Side-chain replacements in a nanobody against a HEAT repeat protein

The target is a HEAT repeat domain-containing protein from Actinomycetes.

Target sequence: MALGELGRSPDYRDRADAGHGLAGFAELQTAVGPLLGLVLDPDDTFVTRRTAEALLRRKDRVGLTVVASALAVAESHHSAWIHTAIVDVFSVFSDDRDHAIQLCEEMSRGADDRVALGARQLQEILAEIDPVLHPA

Starting nanobody, numbered sequentially along the chain: QVQLVESGGGMVQPGGSLRLSCAASGFTGIIFGSSWVRRAPGKGPEWVSDIYEKGGSTFYADSVKGRFTISRDNAKNTLYLQMNSLKPEDTALYYCVKRFKDSRRTDNSWGQGTQVTVSS

Every structure and binding outcome here comes from prediction, and none has been measured.

What does Phe32Lys do to the starting design? Phe32, in the binder's CDR1 loop, rests against Val87 and Ser91 of the target.

Result: The variant is expected to be a much weaker binder, and no reliable complex emerges. A charged lysine is probably a poor substitute for a ring that covers a nonpolar valine.

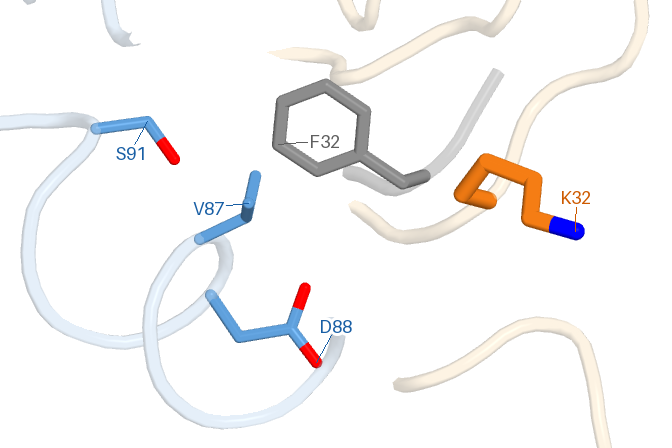
Binder Phe32Lys, with the old side chain gray, the new one orange, and target Val87, Asp88 and Ser91 blue. Here and below, any dashes link polar atoms that lie close in one sampled model; the text goes by what most predictions agree on, which may be fewer bonds.

How does Arg104Tyr fare? The binder's Arg104, in CDR3, only grazes target His83 and Glu128.

Result: It comes out far behind the starting design in the prediction, with no dependable placement on the target. The arginine's faint contacts do not explain so large an effect.

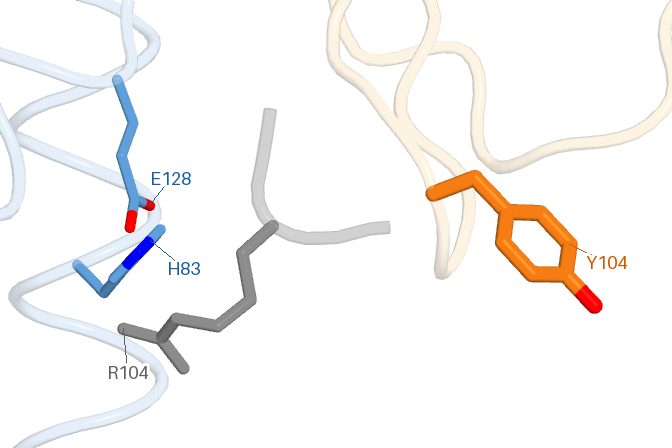
Binder Arg104Tyr, overlaid on the starting pose, near target His83 and Glu128.

What about exchanging one ring for another with Phe59His? In the binder's CDR2, Phe59 lies against target Arg57.

Result: The replacement is predicted to weaken binding greatly, and the binder's position becomes uncertain. A phenyl ring pairs well with arginine's flat, positive tip, and the smaller, more polar histidine may do this less well.

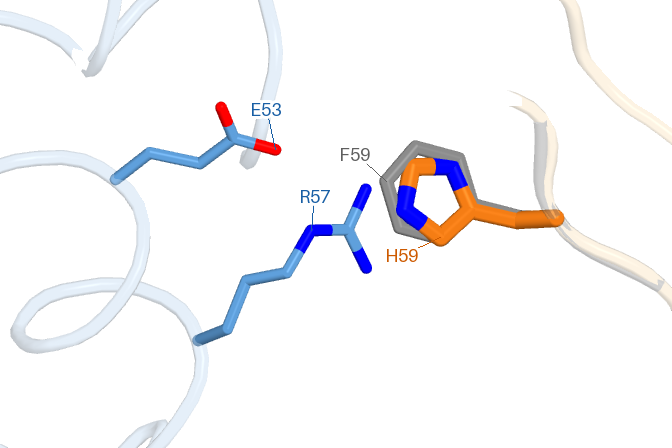
Binder Phe59His, overlaid on the starting pose, beside target Glu53 and Arg57.

What happens with Phe59Gln? This trades the same binder ring on target Arg57 for a flexible amide.

Result: This too is expected to hurt badly, leaving no trustworthy model of the complex. Taken with histidine, it suggests that this site values a nonpolar aromatic face above hydrogen-bonding groups.

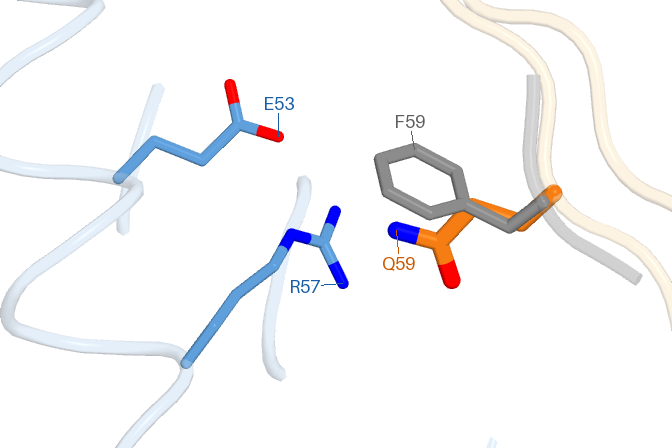
Binder Phe59Gln with target Glu53 and Arg57.

What is the effect of Tyr52Gly? The binder's Tyr52, in CDR2, sits against target Glu53 and Asp88 and hydrogen bonds to Arg57 and the backbone of Asp88.

Result: The variant falls far behind in the prediction and finds no convincing pose. Glycine has no side chain, so it presumably gives up the packing and the hydrogen bonds together.

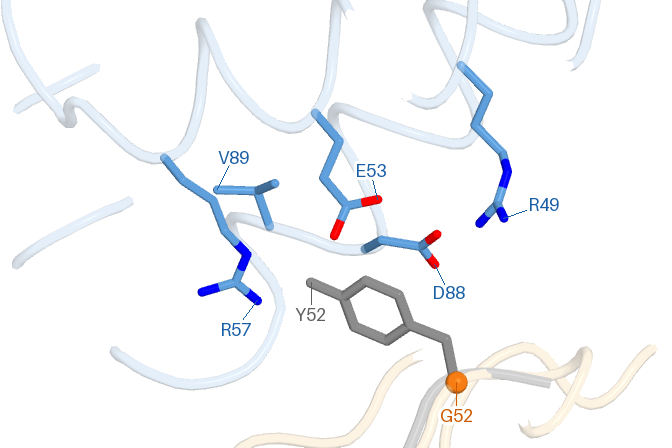
Binder Tyr52Gly, overlaid on the starting pose, among target Glu53, Arg57 and Asp88.

How do Tyr52Phe and Arg104Asn do together? The first keeps the binder's ring beside target Glu53 and Asp88 but removes the hydroxyl that bonds to Arg57 and the Asp88 backbone. The second shortens a residue that brushes target His83 and Glu128.

Result: A much weaker binder is expected, with no well-defined complex. The missing hydroxyl is a plausible cause, but position 104 has also proved sensitive, so the blame cannot be assigned.

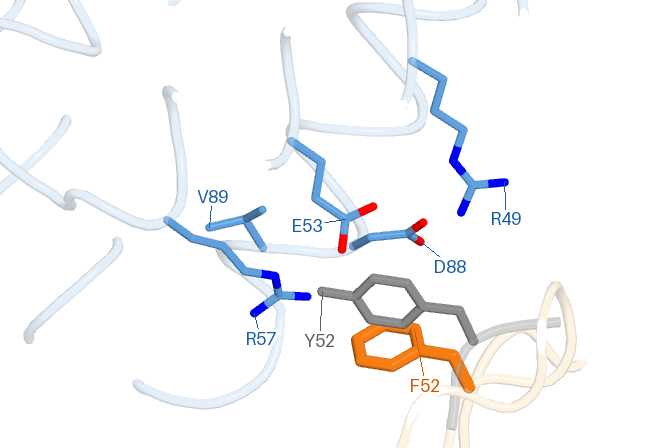
Binder Tyr52Phe facing target Glu53, Arg57 and Asp88.

What comes of pairing Asp50Ile with Arg99Leu? Both make a charged binder residue nonpolar. Asp50, in CDR2, just reaches target Val92, while Arg99, in CDR3, leans on target Val132.

Result: The pair is predicted to weaken binding sharply, and the model cannot place the binder reliably. Having valines nearby is apparently not enough to make this swap favorable, though either replacement could be responsible.

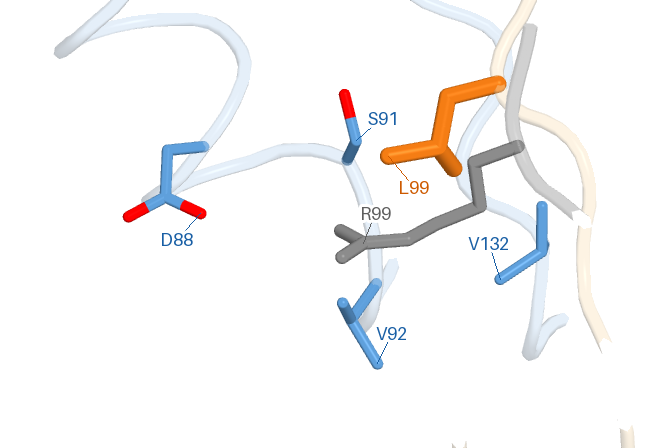
Binder Arg99Leu near target Ser91, Val92 and Val132.

What if Tyr52Glu is combined with Lys54Tyr? The binder's Tyr52 engages target Glu53, Arg57 and Asp88. Its CDR2 neighbor Lys54 lies on target Trp81 and uses its backbone to hydrogen bond with target Arg49.

Result: The variant comes out behind the starting design in the prediction, without a dependable pose. Glutamate would bring a negative charge near the target's acidic Glu53 and Asp88, but this pair alone cannot separate the two effects.

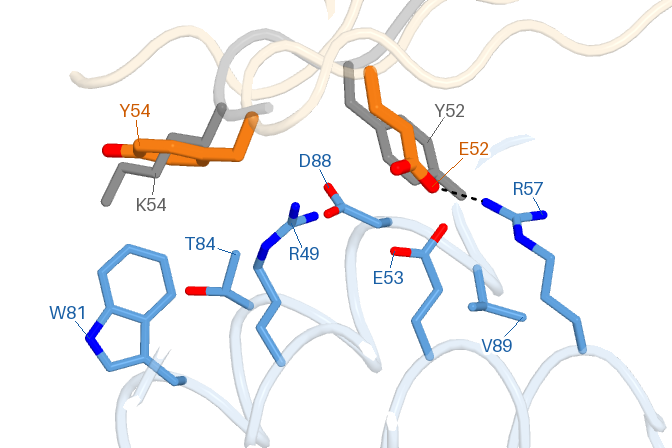
Binder Tyr52Glu and Lys54Tyr with target Arg49, Glu53, Arg57, Trp81 and Asp88.

What does Lys54Tyr do alone? Only the binder lysine touching target Trp81 and Arg49 changes.

Result: It is predicted to strengthen binding, and the variant becomes the current lead. Tyr54 settles against both target residues, probably because a neutral ring suits tryptophan and arginine better than another positive charge does. Elsewhere, binder Lys101 gains a hydrogen bond to target His83, while binder Asn108 loses one to the backbone of target Pro131. This points to Tyr52Glu as the liability in the previous pair.

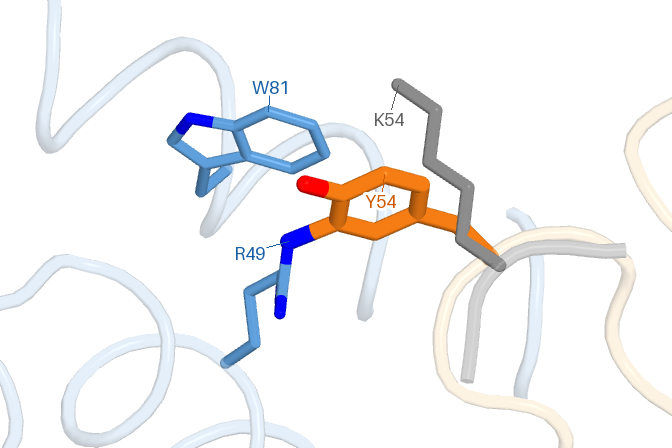
Binder Lys54Tyr beside target Arg49 and Trp81.

How does the current lead respond to Lys101Phe? The binder's Lys101, in CDR3, hydrogen bonds to target His83 and forms a salt bridge with Glu128.

Result: The variant is expected to be a stronger binder and takes over as the current lead. Phe101 lies against target Val87. Binder Arg99 gains hydrogen bonds to target Ser91 and the Asp88 backbone, and binder Asn108 recovers its bond to target Pro131. Covering a nonpolar patch may be worth more here than polar links that compete with water.

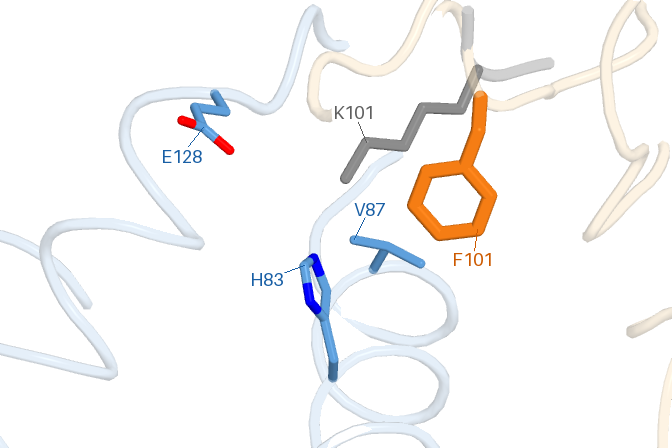
Binder Lys101Phe with target His83, Val87 and Glu128.

Where does Tyr54Arg land? In the current lead, Tyr54 rests on target Arg49 and Trp81, and its backbone hydrogen bonds to Arg49.

Result: It lands far behind in the prediction. Arg54 keeps the backbone bond but loses the packing, and binder Thr106 slips off target Val87. As with the original lysine, a positive charge beside target Arg49 is likely unwelcome.

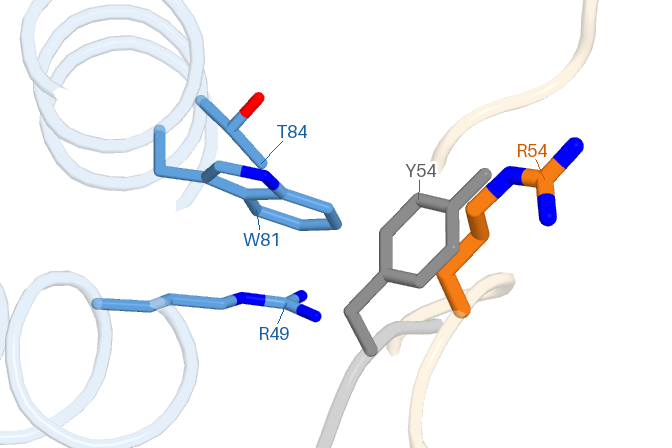
Binder Tyr54Arg near target Arg49, Trp81 and Thr84.

What do Gly55Thr and Arg105His do as a pair? The binder's Gly55, in CDR2, skims target Phe46, Arg49 and Arg50, while its Arg105, in CDR3, rests on target Glu128.

Result: Together they are expected to help, and both join the current lead. Thr55 sits against target Arg49, and His105 hydrogen bonds to target Glu128. Binder Tyr54 now reaches target Thr84 but gives up its backbone bond to Arg49. The added packing, the new hydrogen bond or both could account for the gain.

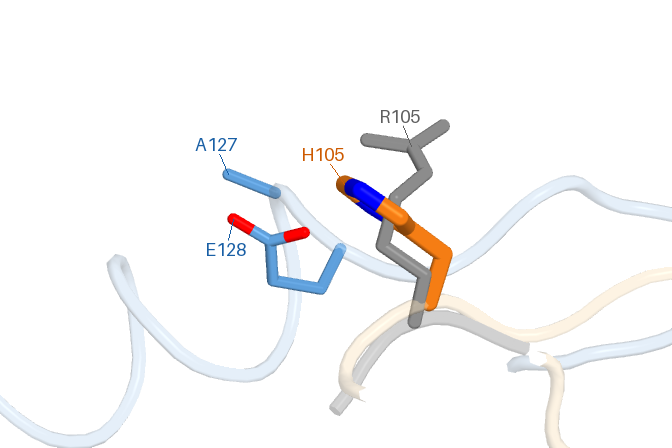
Binder Arg105His beside target Ala127 and Glu128.

How about Tyr52Leu with Phe59Glu? Both binder rings contact target Arg57, and Tyr52 also meets target Glu53 and Asp88.

Result: The combination is predicted to weaken binding greatly. Glu59 forms a salt bridge with target Arg57, but Leu52 retains only the packing against Asp88, and binder His105 loses its bond to target Glu128. The new charge pair seemingly cannot make up for what the rings provide.

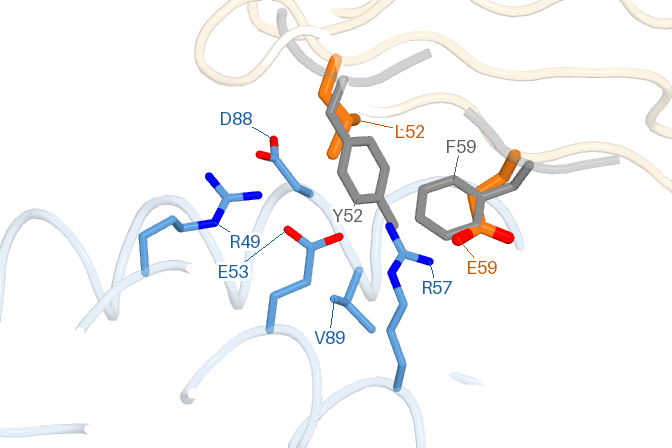
Binder Tyr52Leu and Phe59Glu among target Glu53, Arg57 and Asp88.

How does Phe59Gln behave in the current lead? The binder has changed elsewhere since this replacement was first tried, but Phe59 still lies on target Arg57.

Result: Once more, a much weaker binder is expected. Gln59 does touch Arg57, yet binder Tyr52 loses contact with target Glu53, and binder Arg99 with target Val92. The ring may both suit the arginine and help seat other parts of the interface.

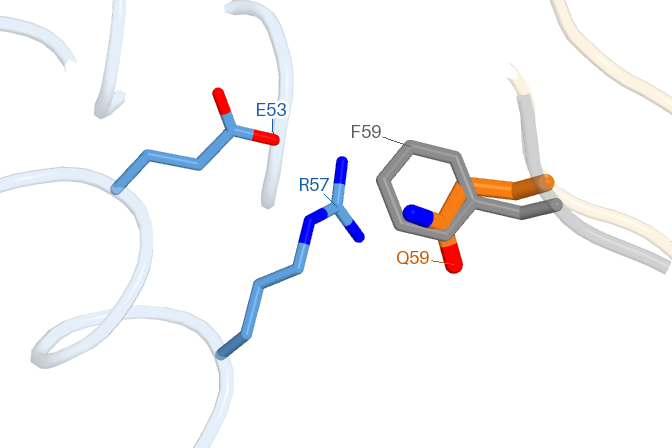
Binder Phe59Gln next to target Glu53 and Arg57.

What does Tyr52Arg bring? It puts a positive charge where the binder's tyrosine touches the target's acidic Glu53 and Asp88 and hydrogen bonds to Arg57 and the Asp88 backbone.

Result: The replacement is expected to hurt severely. Arg52 lies against Asp88 and forms a salt bridge with it, but the tyrosine's hydrogen bonds and its Glu53 contact are gone. With target Arg57 also close, this site of mixed charge probably prefers a neutral ring that can hydrogen bond.

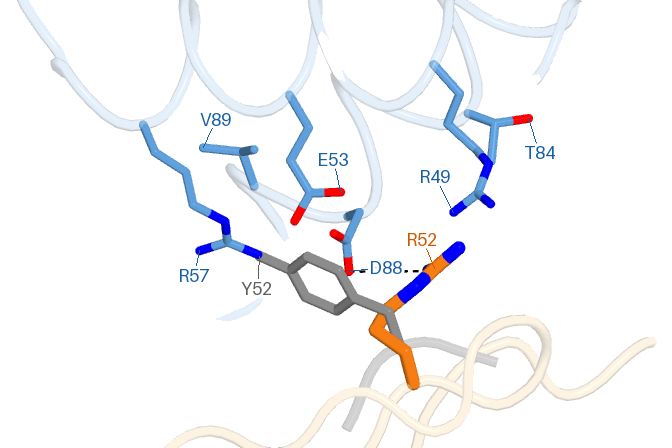
Binder Tyr52Arg facing target Glu53, Arg57 and Asp88.

What follows from Arg99Asn plus Phe101Asp? In the current lead, Arg99 hydrogen bonds to target Ser91 and lies along Val92 and Val132, while binder Phe101 covers target Val87.

Result: The variant comes out far behind in the prediction, and its binding geometry is unresolved. Short polar side chains would likely cover these valines poorly, though neither replacement is tested alone.

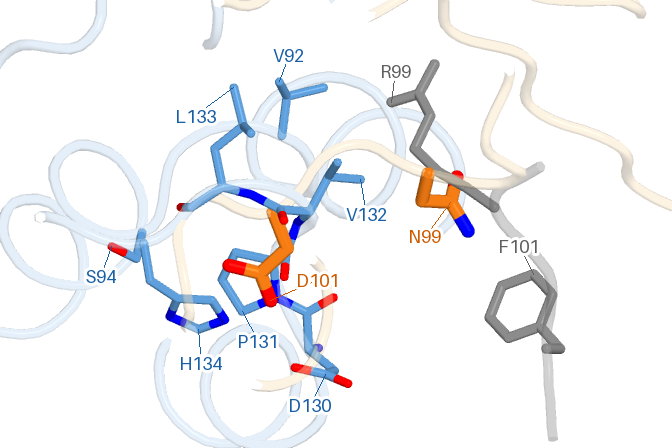
Binder Arg99Asn and Phe101Asp, overlaid on the current lead's pose, with target Val92, Asp130 and Val132.

What difference does Tyr54Leu make? The binder's Tyr54 now rests against target Trp81 and Thr84.

Result: Predicted binding is about the same, and the current lead keeps its tyrosine. Leu54 touches the same target residues, although binder His105 loses its bond to target Glu128. Set beside lysine and arginine, this suggests that position 54 needs uncharged, hydrophobic bulk, which need not be aromatic.

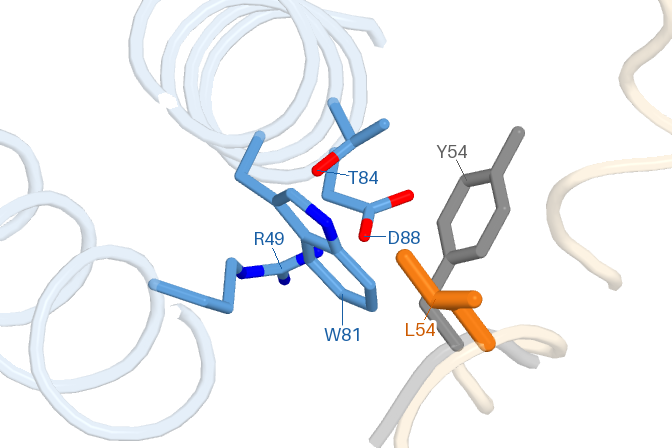
Binder Tyr54Leu near target Arg49, Trp81 and Thr84.

The best design overall carries Lys54Tyr, Gly55Thr, Lys101Phe and Arg105His. It is expected to be a much stronger binder than the starting nanobody, and its interface is modelled with confidence.

Final sequence: QVQLVESGGGMVQPGGSLRLSCAASGFTGIIFGSSWVRRAPGKGPEWVSDIYEYTGSTFYADSVKGRFTISRDNAKNTLYLQMNSLKPEDTALYYCVKRFFDSRHTDNSWGQGTQVTVSS

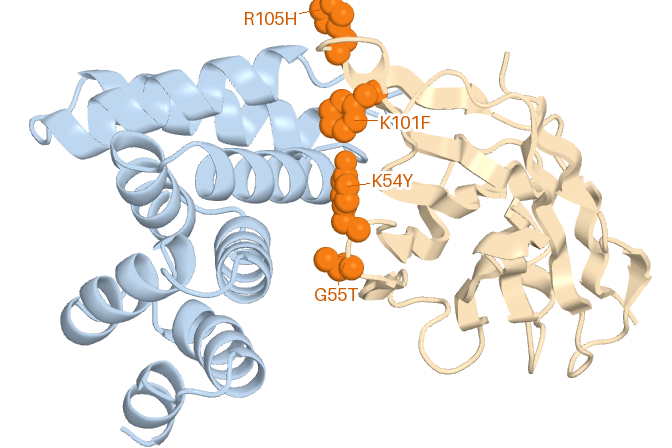
The whole final complex, with the target pale blue, the binder pale orange, and side chains that differ from the start as orange spheres.

What the predictions favor for this target begins with the binder's CDR2. Position 52 does best as tyrosine, which packs and hydrogen bonds among target Glu53, Arg57 and Asp88, and position 59 as phenylalanine against Arg57. Position 54 suits tyrosine or leucine over target Trp81 and Thr84. In the other loops, phenylalanines at binder positions 32 and 101 cover target Val87, and each is preferred to lysine. Binder Thr55 and His105, facing target Arg49 and Glu128, are favored as a pair.

The modelled interface also extends over the target's loops. Binder Trp47 meets target Val92 and Phe93, binder Val37 and Pro45 meet target Leu133, and binder Val97, Arg99 and Trp110 gather around target Val132. The binder's Thr106 and Asn108 hydrogen bond to the nearby target backbone. Of these, only Arg99 is varied, always alongside another replacement, so their importance is inferred mainly from the structure.

The predictions argue against a positive charge at binder position 54, polar substitutes at 59, and giving up the tyrosine at 52, even in exchange for a salt bridge. They also favor keeping the binder's Arg99 and Arg104, however little the latter appears to touch.